Researcher: The starting design is a 67-residue minibinder, and its target is an ABM domain-containing protein from Lentinula.

Target: MRIGNIRFISDDTKESAHITRPQSQEMSLANPPQKTASGRFLIIATIRSKPGKEETLAELLKLIQKRANSDEEPGTFTYRVTRRIDAEGKHLSDFVIIEEYDGAAGLKAHMAAAPFQDVIKIAKEQDLMDGELSGDFLDEI

Starting binder: STPAEEAIEEIIYKVIAGVQAESDEERRAALEEGRDMARALIASQPPEERSLSELLLESIEERLAAL

Modelled complex:
């Protein structure tokens, strides 16, 4: 849906691009950067579980982790599922996933893999998440 | 979706049922069902298609061993 993107005059025409704007500045896991200067992609992804769903979400994320660290994903250099902790070391409901890929192609292959697709689908069907999965895209200096 | 993809999803739902079970008896039963489904799927697949099913089976067996 493209509400709010229609200009009065436009036409647009050239929209071959079908850019819904906000200015095509959006970076997300659905629309990641195309490259980095280093050629590697680092991502810090955050996902919060709904209360009471933490262990279920953890199991699904561990399945992704197991495949990501296998020989089937040579373009995934790091995939580590963690949880935030409080001052006493108790696990909270926020999961933080530390990821590194061999460029955009490695990330694309990871996201196309069946465990990633299955987990995202099931996490939505089971209402496991409080909010959306978010990610920060980083380049090592 | 292929029949193998559908089977993988069903096995994952058995793992979820195990995690959500209220007793160790229910948890073991759900995980054993998922294990048996994973074994059957592996037996039906050509060797080059087994890697995800085998990783899932390994995960289930680790959880059963921890009970």
């Amino acid at each position: 849906m493209r509400i709010g993107n229609i200009r009065f005059i436009s036409d647009d025409t050239k929209e071959s691009a079908h850019i819904t704007r906000p200015q095509s500045q959006e970076m997300s896991l659905a629309n990641p950067p195309q490259k980095t200067a280093s050629g590697r992609f680092l991502i810090i992804a955050t996902i919060r579980s709904k209360p009471g769903k933490e262990e279920t979400l953890a199991e699904l994320l561990k399945l992704i982790q197991k495949r990501a660290n296998s020989d089937e994903e040579p373009g995934t250099f790091t995939y580590r599922v963690t949880r935030r902790i409080d001052a006493e070391g108790k696990h909270l409901s926020d999961f933080v996933i530390i990821e590194e890929y061999d460029g955009a192609a490695g990330l694309k292959a990871h996201m196309a893999a069946a465990p990633f697709q299955d987990v995202i689908k099931i996490a939505k069907e089971q209402d496991l998440m409080d909010g959306e999965l978010s990610g920060d895209f980083l380049d090592e200096i | 979706s292929t029949p193998a993809e559908e089977a993988i999803e069903e096995i994952i739902y058995k793992v979820i049922a195990g995690v959500q079970a209220e007793s160790d008896e229910e948890r073991r039963a759900a995980l054993e069902e998922g294990r048996d489904m994973a074994r059957a799927l592996i037996a039906s697949q050509p060797p080059e298609e087994r890697s995800l099913s085998e990783l899932l089976l390994e995960s289930i067996e680790e959880r059963l061993a921890a009970l």

How does it sit?

Modeller: Every structure and outcome here is computed, with no experimental confirmation. The binder lays helices 1 and 3 against a mostly helical surface. On helix 1, I12, Y13, I16 and V19 cover the target's T56, L60, L63 and I122, while E9 pairs with target K121. On helix 3, L52, L55 and L56 meet the target's P115, R67 and L63, respectively. Binder E58 and E62 form salt bridges to target K66, and binder R63 to target E59.

Researcher: Is the binder with S51Q and E58F a weaker or stronger partner for the target?

Modeller: Weaker, the prediction suggests. S51 lies against target E72, and phenylalanine cannot replace E58's salt bridge to target K66. That may matter, but the variant has no reliable pose to inspect.

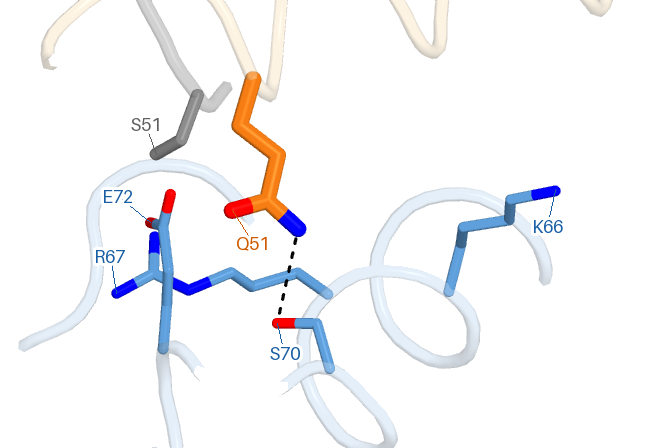
S51Q beside target K66, R67, S70 and E72, with the old side chain gray, the new one orange and target residues blue. Dashes in these pictures mark polar contacts in a single prediction; a bond that most other predictions lack is treated as absent in the text.

Researcher: Is binding preserved with E9A, V19E and L56D?

Modeller: No, it's predicted to be reduced, and the placement is uncertain. The edits remove the bridge to target K121 and put acids near target E59 and L63. Charge against that leucine could be costly, though no edit is isolated.

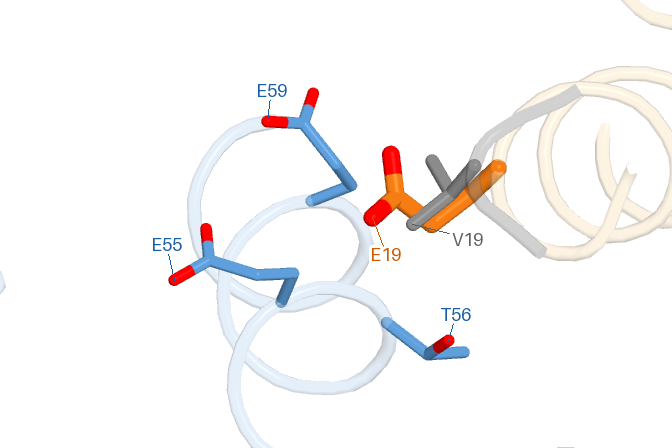
V19E with target E55, T56 and E59.

Researcher: Where does the S51H, L55F variant land relative to the running best?

Modeller: Below it in predicted binding. Both rings may be too bulky for the stretch along target K66, R67 and E72, but without a dependable pose that is a guess.

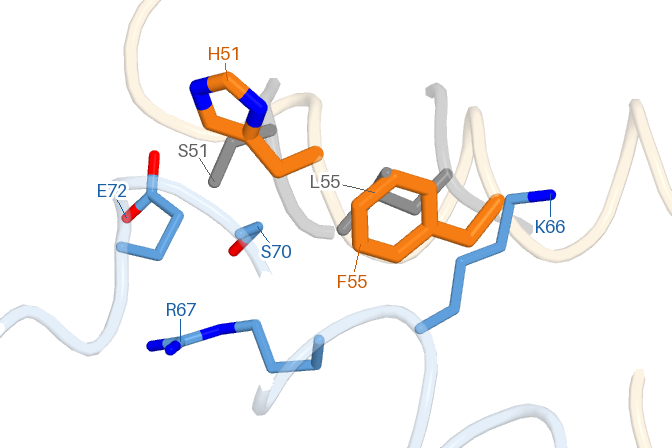
L55F and S51H with target K66, R67, S70 and E72.

Researcher: What's your best estimate for V19A with L55A?

Modeller: It weakens binding greatly, by this estimate, leaving no settled pose. V19 covers target E55, T56 and E59, and L55 covers target K66 and R67. Shortening both plausibly removes too much contact at once.

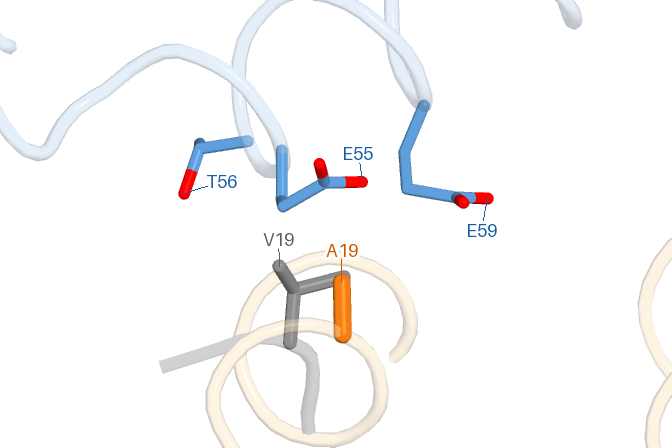
V19A with target E55, T56 and E59.

Researcher: Is Q20M with L56W a neutral change?

Modeller: No, it's predicted to be detrimental. Q20 only grazes target T56, whereas L56 rests on target L63, where tryptophan may not fit. The pose is too uncertain to check.

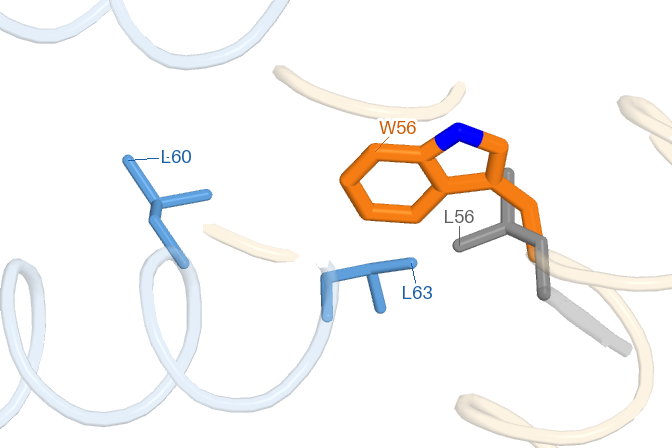
L56W with target L60 and L63.

Researcher: Is the I8E, I16P, L55K variant a poorer binder than the running best?

Modeller: Yes, far poorer as modelled, with no trustworthy pose. Proline probably disrupts helix 1 where it meets target T56 and L60. The other edits risk like-charge repulsion, E8 near target D118 and K55 near target K66 and R67.

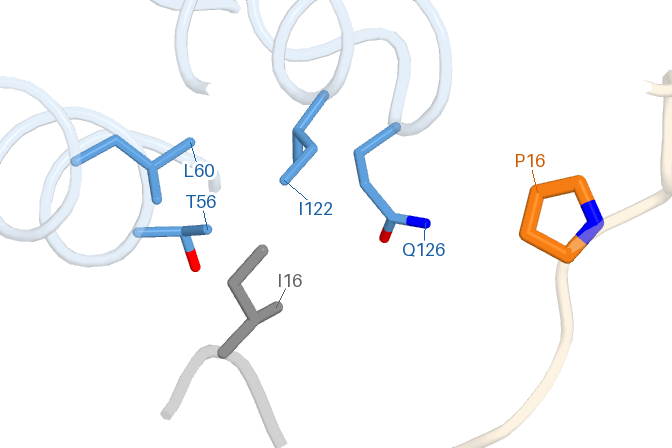
I16P, laid onto the earlier design's pose, with target T56, L60, I122 and Q126.

Researcher: Do I8R and I12L make a weaker or stronger partner?

Modeller: Neither, by the prediction. I8 only brushes target D118, while R8 forms a salt bridge with it, and L12 keeps the contacts with target L63 and I122. The new bridge brings no net gain, so the starting design stays.

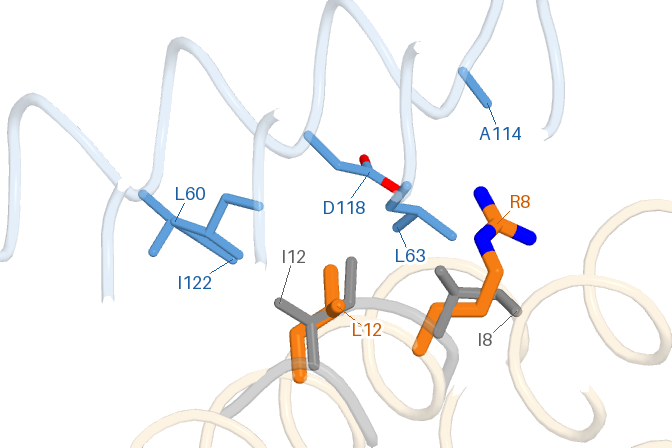
I12L and I8R with target L60, L63, A114, D118 and I122.

Researcher: Is binding preserved with I8V and E9I?

Modeller: Yes, essentially preserved in the model. V8 remains marginal. Position 9 trades its bridge to target K121 for nonpolar contact with target I122 and no longer puts an acid near target D118, changes that may cancel out.

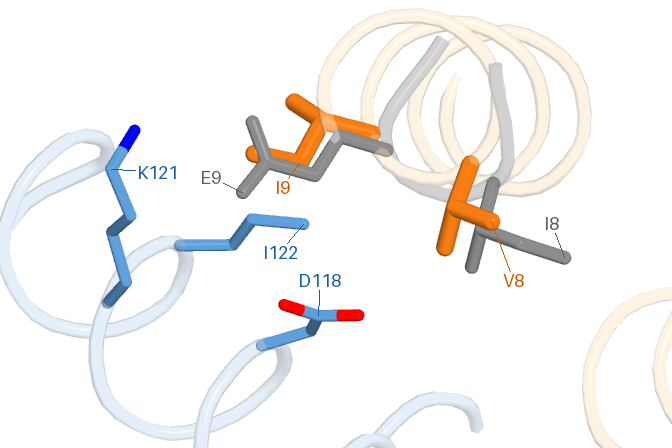
E9I and I8V with target D118, K121 and I122.

Researcher: Where does S51V with L52D land?

Modeller: Far above the running best in predicted binding, so both edits carry forward. V51 keeps the contact with target E72. L52 lay against target A114 and P115; D52 still touches P115 and forms a salt bridge with target R67. Binder L55 also reaches target S70, and E9 reaches target I122. The new charge pair is the likeliest cause, though the edits come together.

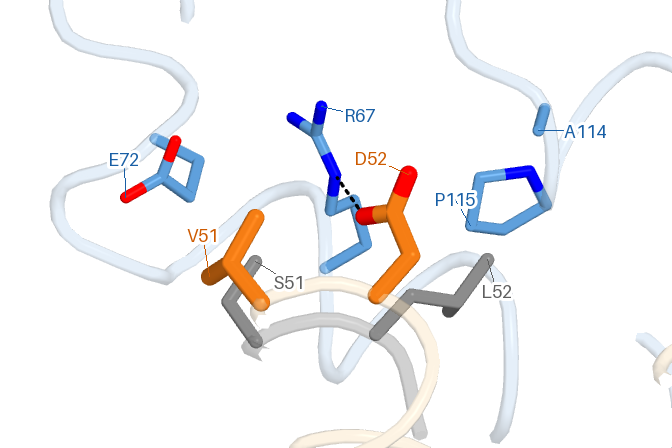
L52D and S51V with target R67, E72, A114 and P115.

Researcher: What do you estimate for E9D, I12L and E58Y?

Modeller: They weaken binding sharply, by this estimate. D9 keeps the bridge to target K121 but leaves I122 and sits near the like-charged D118. L12 shifts from target L63 toward D118, and Y58 touches target K66 without a salt bridge. I12L was tolerated earlier, so I suspect the other edits more.

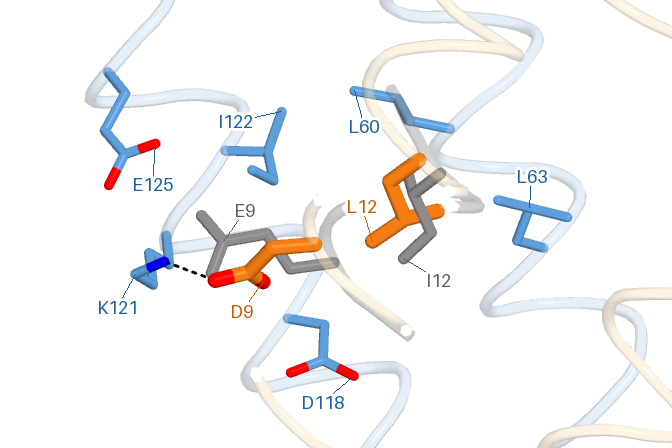
I12L and E9D with target L60, L63, D118, K121, I122 and E125.

Researcher: Is E9D with D52T neutral?

Modeller: No, it's predicted to be very detrimental. D9 holds on to target K121 and I122, but T52 loses the bridge to target R67 and hardly reaches anything else. That points to the acid at 52, although E9D appears in both of these large drops and may contribute.

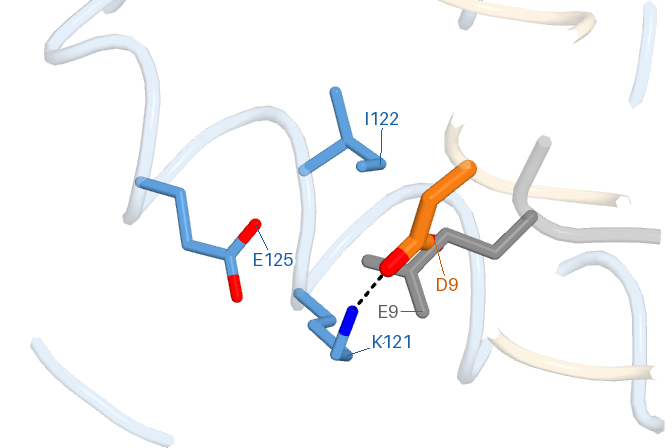
E9D with target K121, I122 and E125.

Researcher: Is the L55M, S59A variant a poorer binder?

Modeller: No, an equivalent one in the prediction, and it isn't kept. M55 retains target R67 and S70 while exchanging K66 for E72, and A59 rests against K66, which S59 only skimmed. The coverage seems simply redistributed.

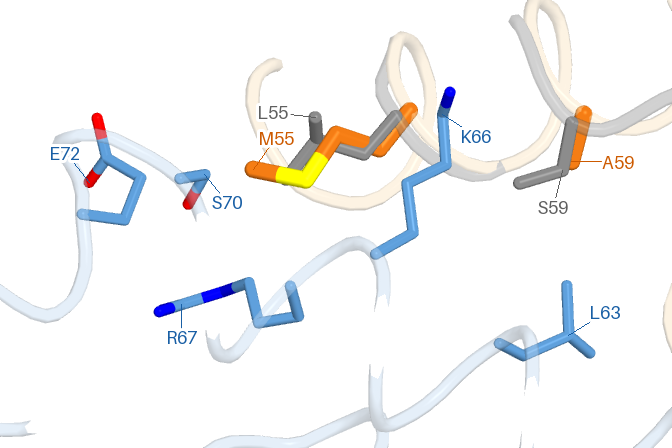
L55M and S59A with target L63, K66, R67, S70 and E72.

Researcher: Do Y13T and I16S give a weaker or stronger partner?

Modeller: Much weaker, the model suggests. T13 still touches target I122 and hydrogen-bonds to Q126 through the backbone, but the bond to E125 goes. S16 scarcely reaches target T56 and L60, and binder V19 loses target E55 and E59. Small polar side chains probably leave this partly nonpolar surface underfilled.

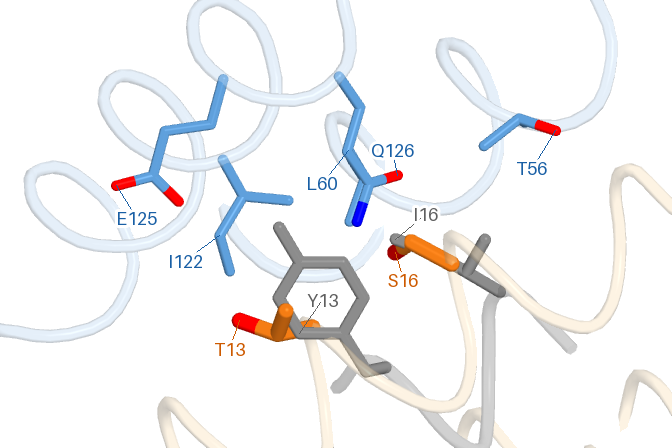
I16S and Y13T with target T56, L60, I122, E125 and Q126.

Researcher: Is binding preserved with E9Y, I16V and G18A?

Modeller: Preserved and improved, as predicted, making this the running best. Y9 gives up the salt bridge but spreads across target K121, I122 and E125, hydrogen-bonding to E125 where E9 faced a like charge. V16 keeps target T56 and L60, and binder Q20 gains a hydrogen bond to target Q126. A18 makes no lasting contact but may steady the helix. Any of these edits could contribute.

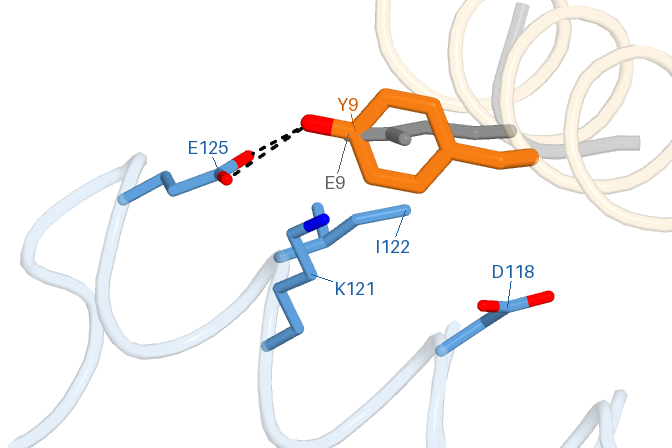
E9Y with target D118, K121, I122 and E125.

Researcher: Where does I8R with Y13R land?

Modeller: Above the running best in predicted binding, and both edits are kept. R8 bridges to target D118. R13 replaces tyrosine's hydrogen bond to target E125 with a salt bridge and still lies against I122. Matching these acids seems to outweigh R13's closeness to target K121 and Y9's loss of E125. I8R gave no gain in its earlier pairing, so R13 or the changed surroundings may matter.

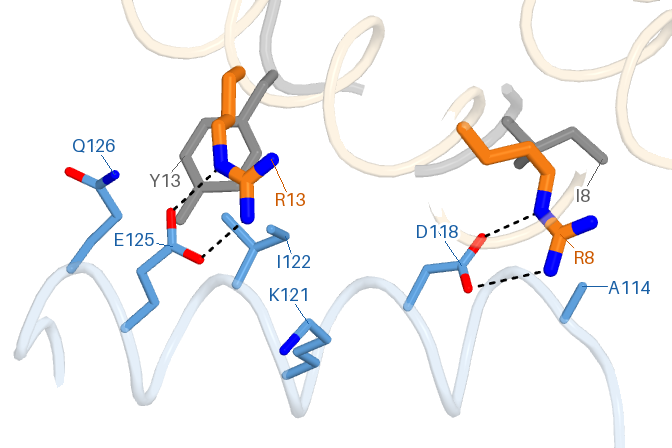
Y13R and I8R with target A114, D118, K121, I122, E125 and Q126.

Researcher: What's your estimate for R13K with V19A?

Modeller: Binding is preserved, by this estimate. K13 has no lasting contact, A19 touches only target E59, and binder R8 loses its bridge. Meanwhile binder Y9 regains its bond to target E125, V16 moves from target T56 to I122, and Q20 bonds to T56. These may compensate, but the contacts don't fully explain the tie.

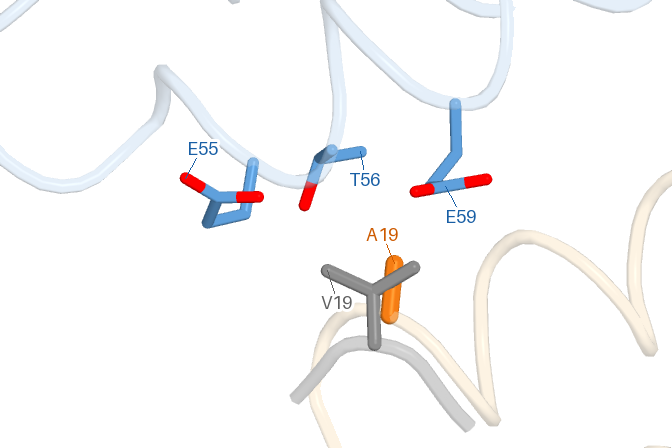
V19A with target E55, T56 and E59.

Researcher: Is the Y9Q, R13K, E62Y variant a neutral change?

Modeller: No, it's detrimental in the prediction. Q9 hydrogen-bonds to target D118 and K121 but leaves I122. K13 loses the bridge to target E125, and Y62 the bridge to target K66. Since R13K was just tolerated, the other edits or the combined losses seem likelier causes.

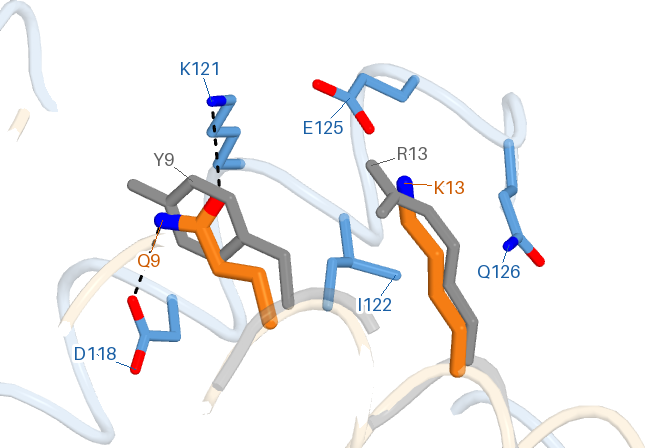
Y9Q and R13K with target D118, K121, I122, E125 and Q126.

Researcher: Is the Y9A, Q20E variant a poorer binder?

Modeller: No, it's computed to be equivalent. A9 gives up most of the ring's contact, but E20, formerly a marginal glutamine, bridges to target K53 and hydrogen-bonds to T56. Binder R8 also settles against target D118. These gains may offset the loss.

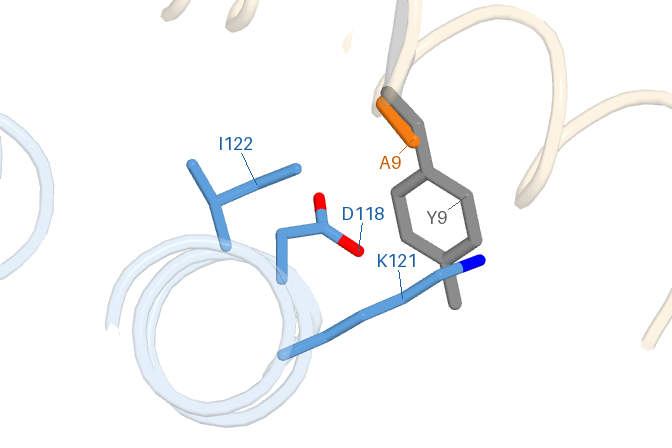
Y9A with target D118, K121 and I122.

Researcher: Do V19E and Q20D make a weaker or stronger partner?

Modeller: Apparently neither, in the model. E19 loses target E55 but keeps T56 and E59, despite the latter's like charge. D20 stays marginal, and binder V16 gains target Q126. Position 19 looks tolerant in this design.

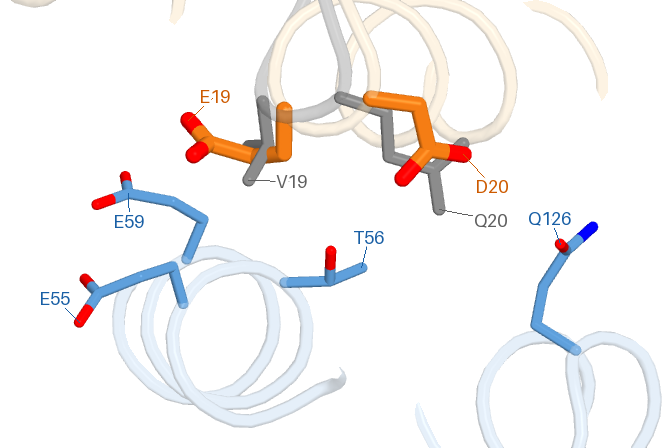
V19E and Q20D with target E55, T56, E59 and Q126.

Researcher: Which design is best overall?

Modeller: The one carrying I8R, E9Y, Y13R, I16V, G18A, S51V and L52D. Its predicted binding is far better than the start's, and its interface is modelled with confidence.

Final binder: STPAEEARYEIIRKVVAAVQAESDEERRAALEEGRDMARALIASQPPEERVDSELLLESIEERLAAL

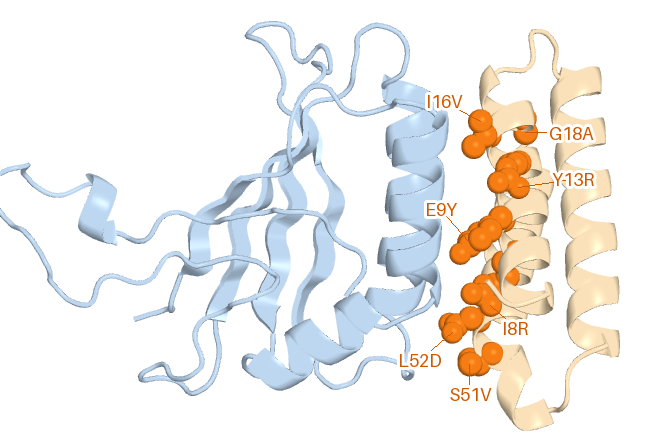
The final complex, with the target pale blue, the binder pale orange and side chains that differ from the start as orange spheres.

Researcher: What does this target want from a binder?

Modeller: The predictions favor a nonpolar center ringed by complementary charges. Binder I12, V16 and L56 supply aliphatic side chains for target L63, I122 and T56, while L55 lies along target R67. The largest gain comes with aspartate at 52, facing R67, together with V51. Acids at binder 58 and 62 suit target K66, and binder R63 pairs with target E59. Arginines at 8 and 13 match target D118 and E125, and tyrosine at 9 covers target K121 and I122, though some variants lose these contacts at no net cost. Positions 19 and 20 are forgiving in the final design.

Since edits always come in groups, the cautions are inferences. The predictions disfavor proline or serine at 16, aspartate or tryptophan at 56, alanine, lysine or phenylalanine at 55, aspartate at 9, and giving up the acids that face the target's K66 and R67.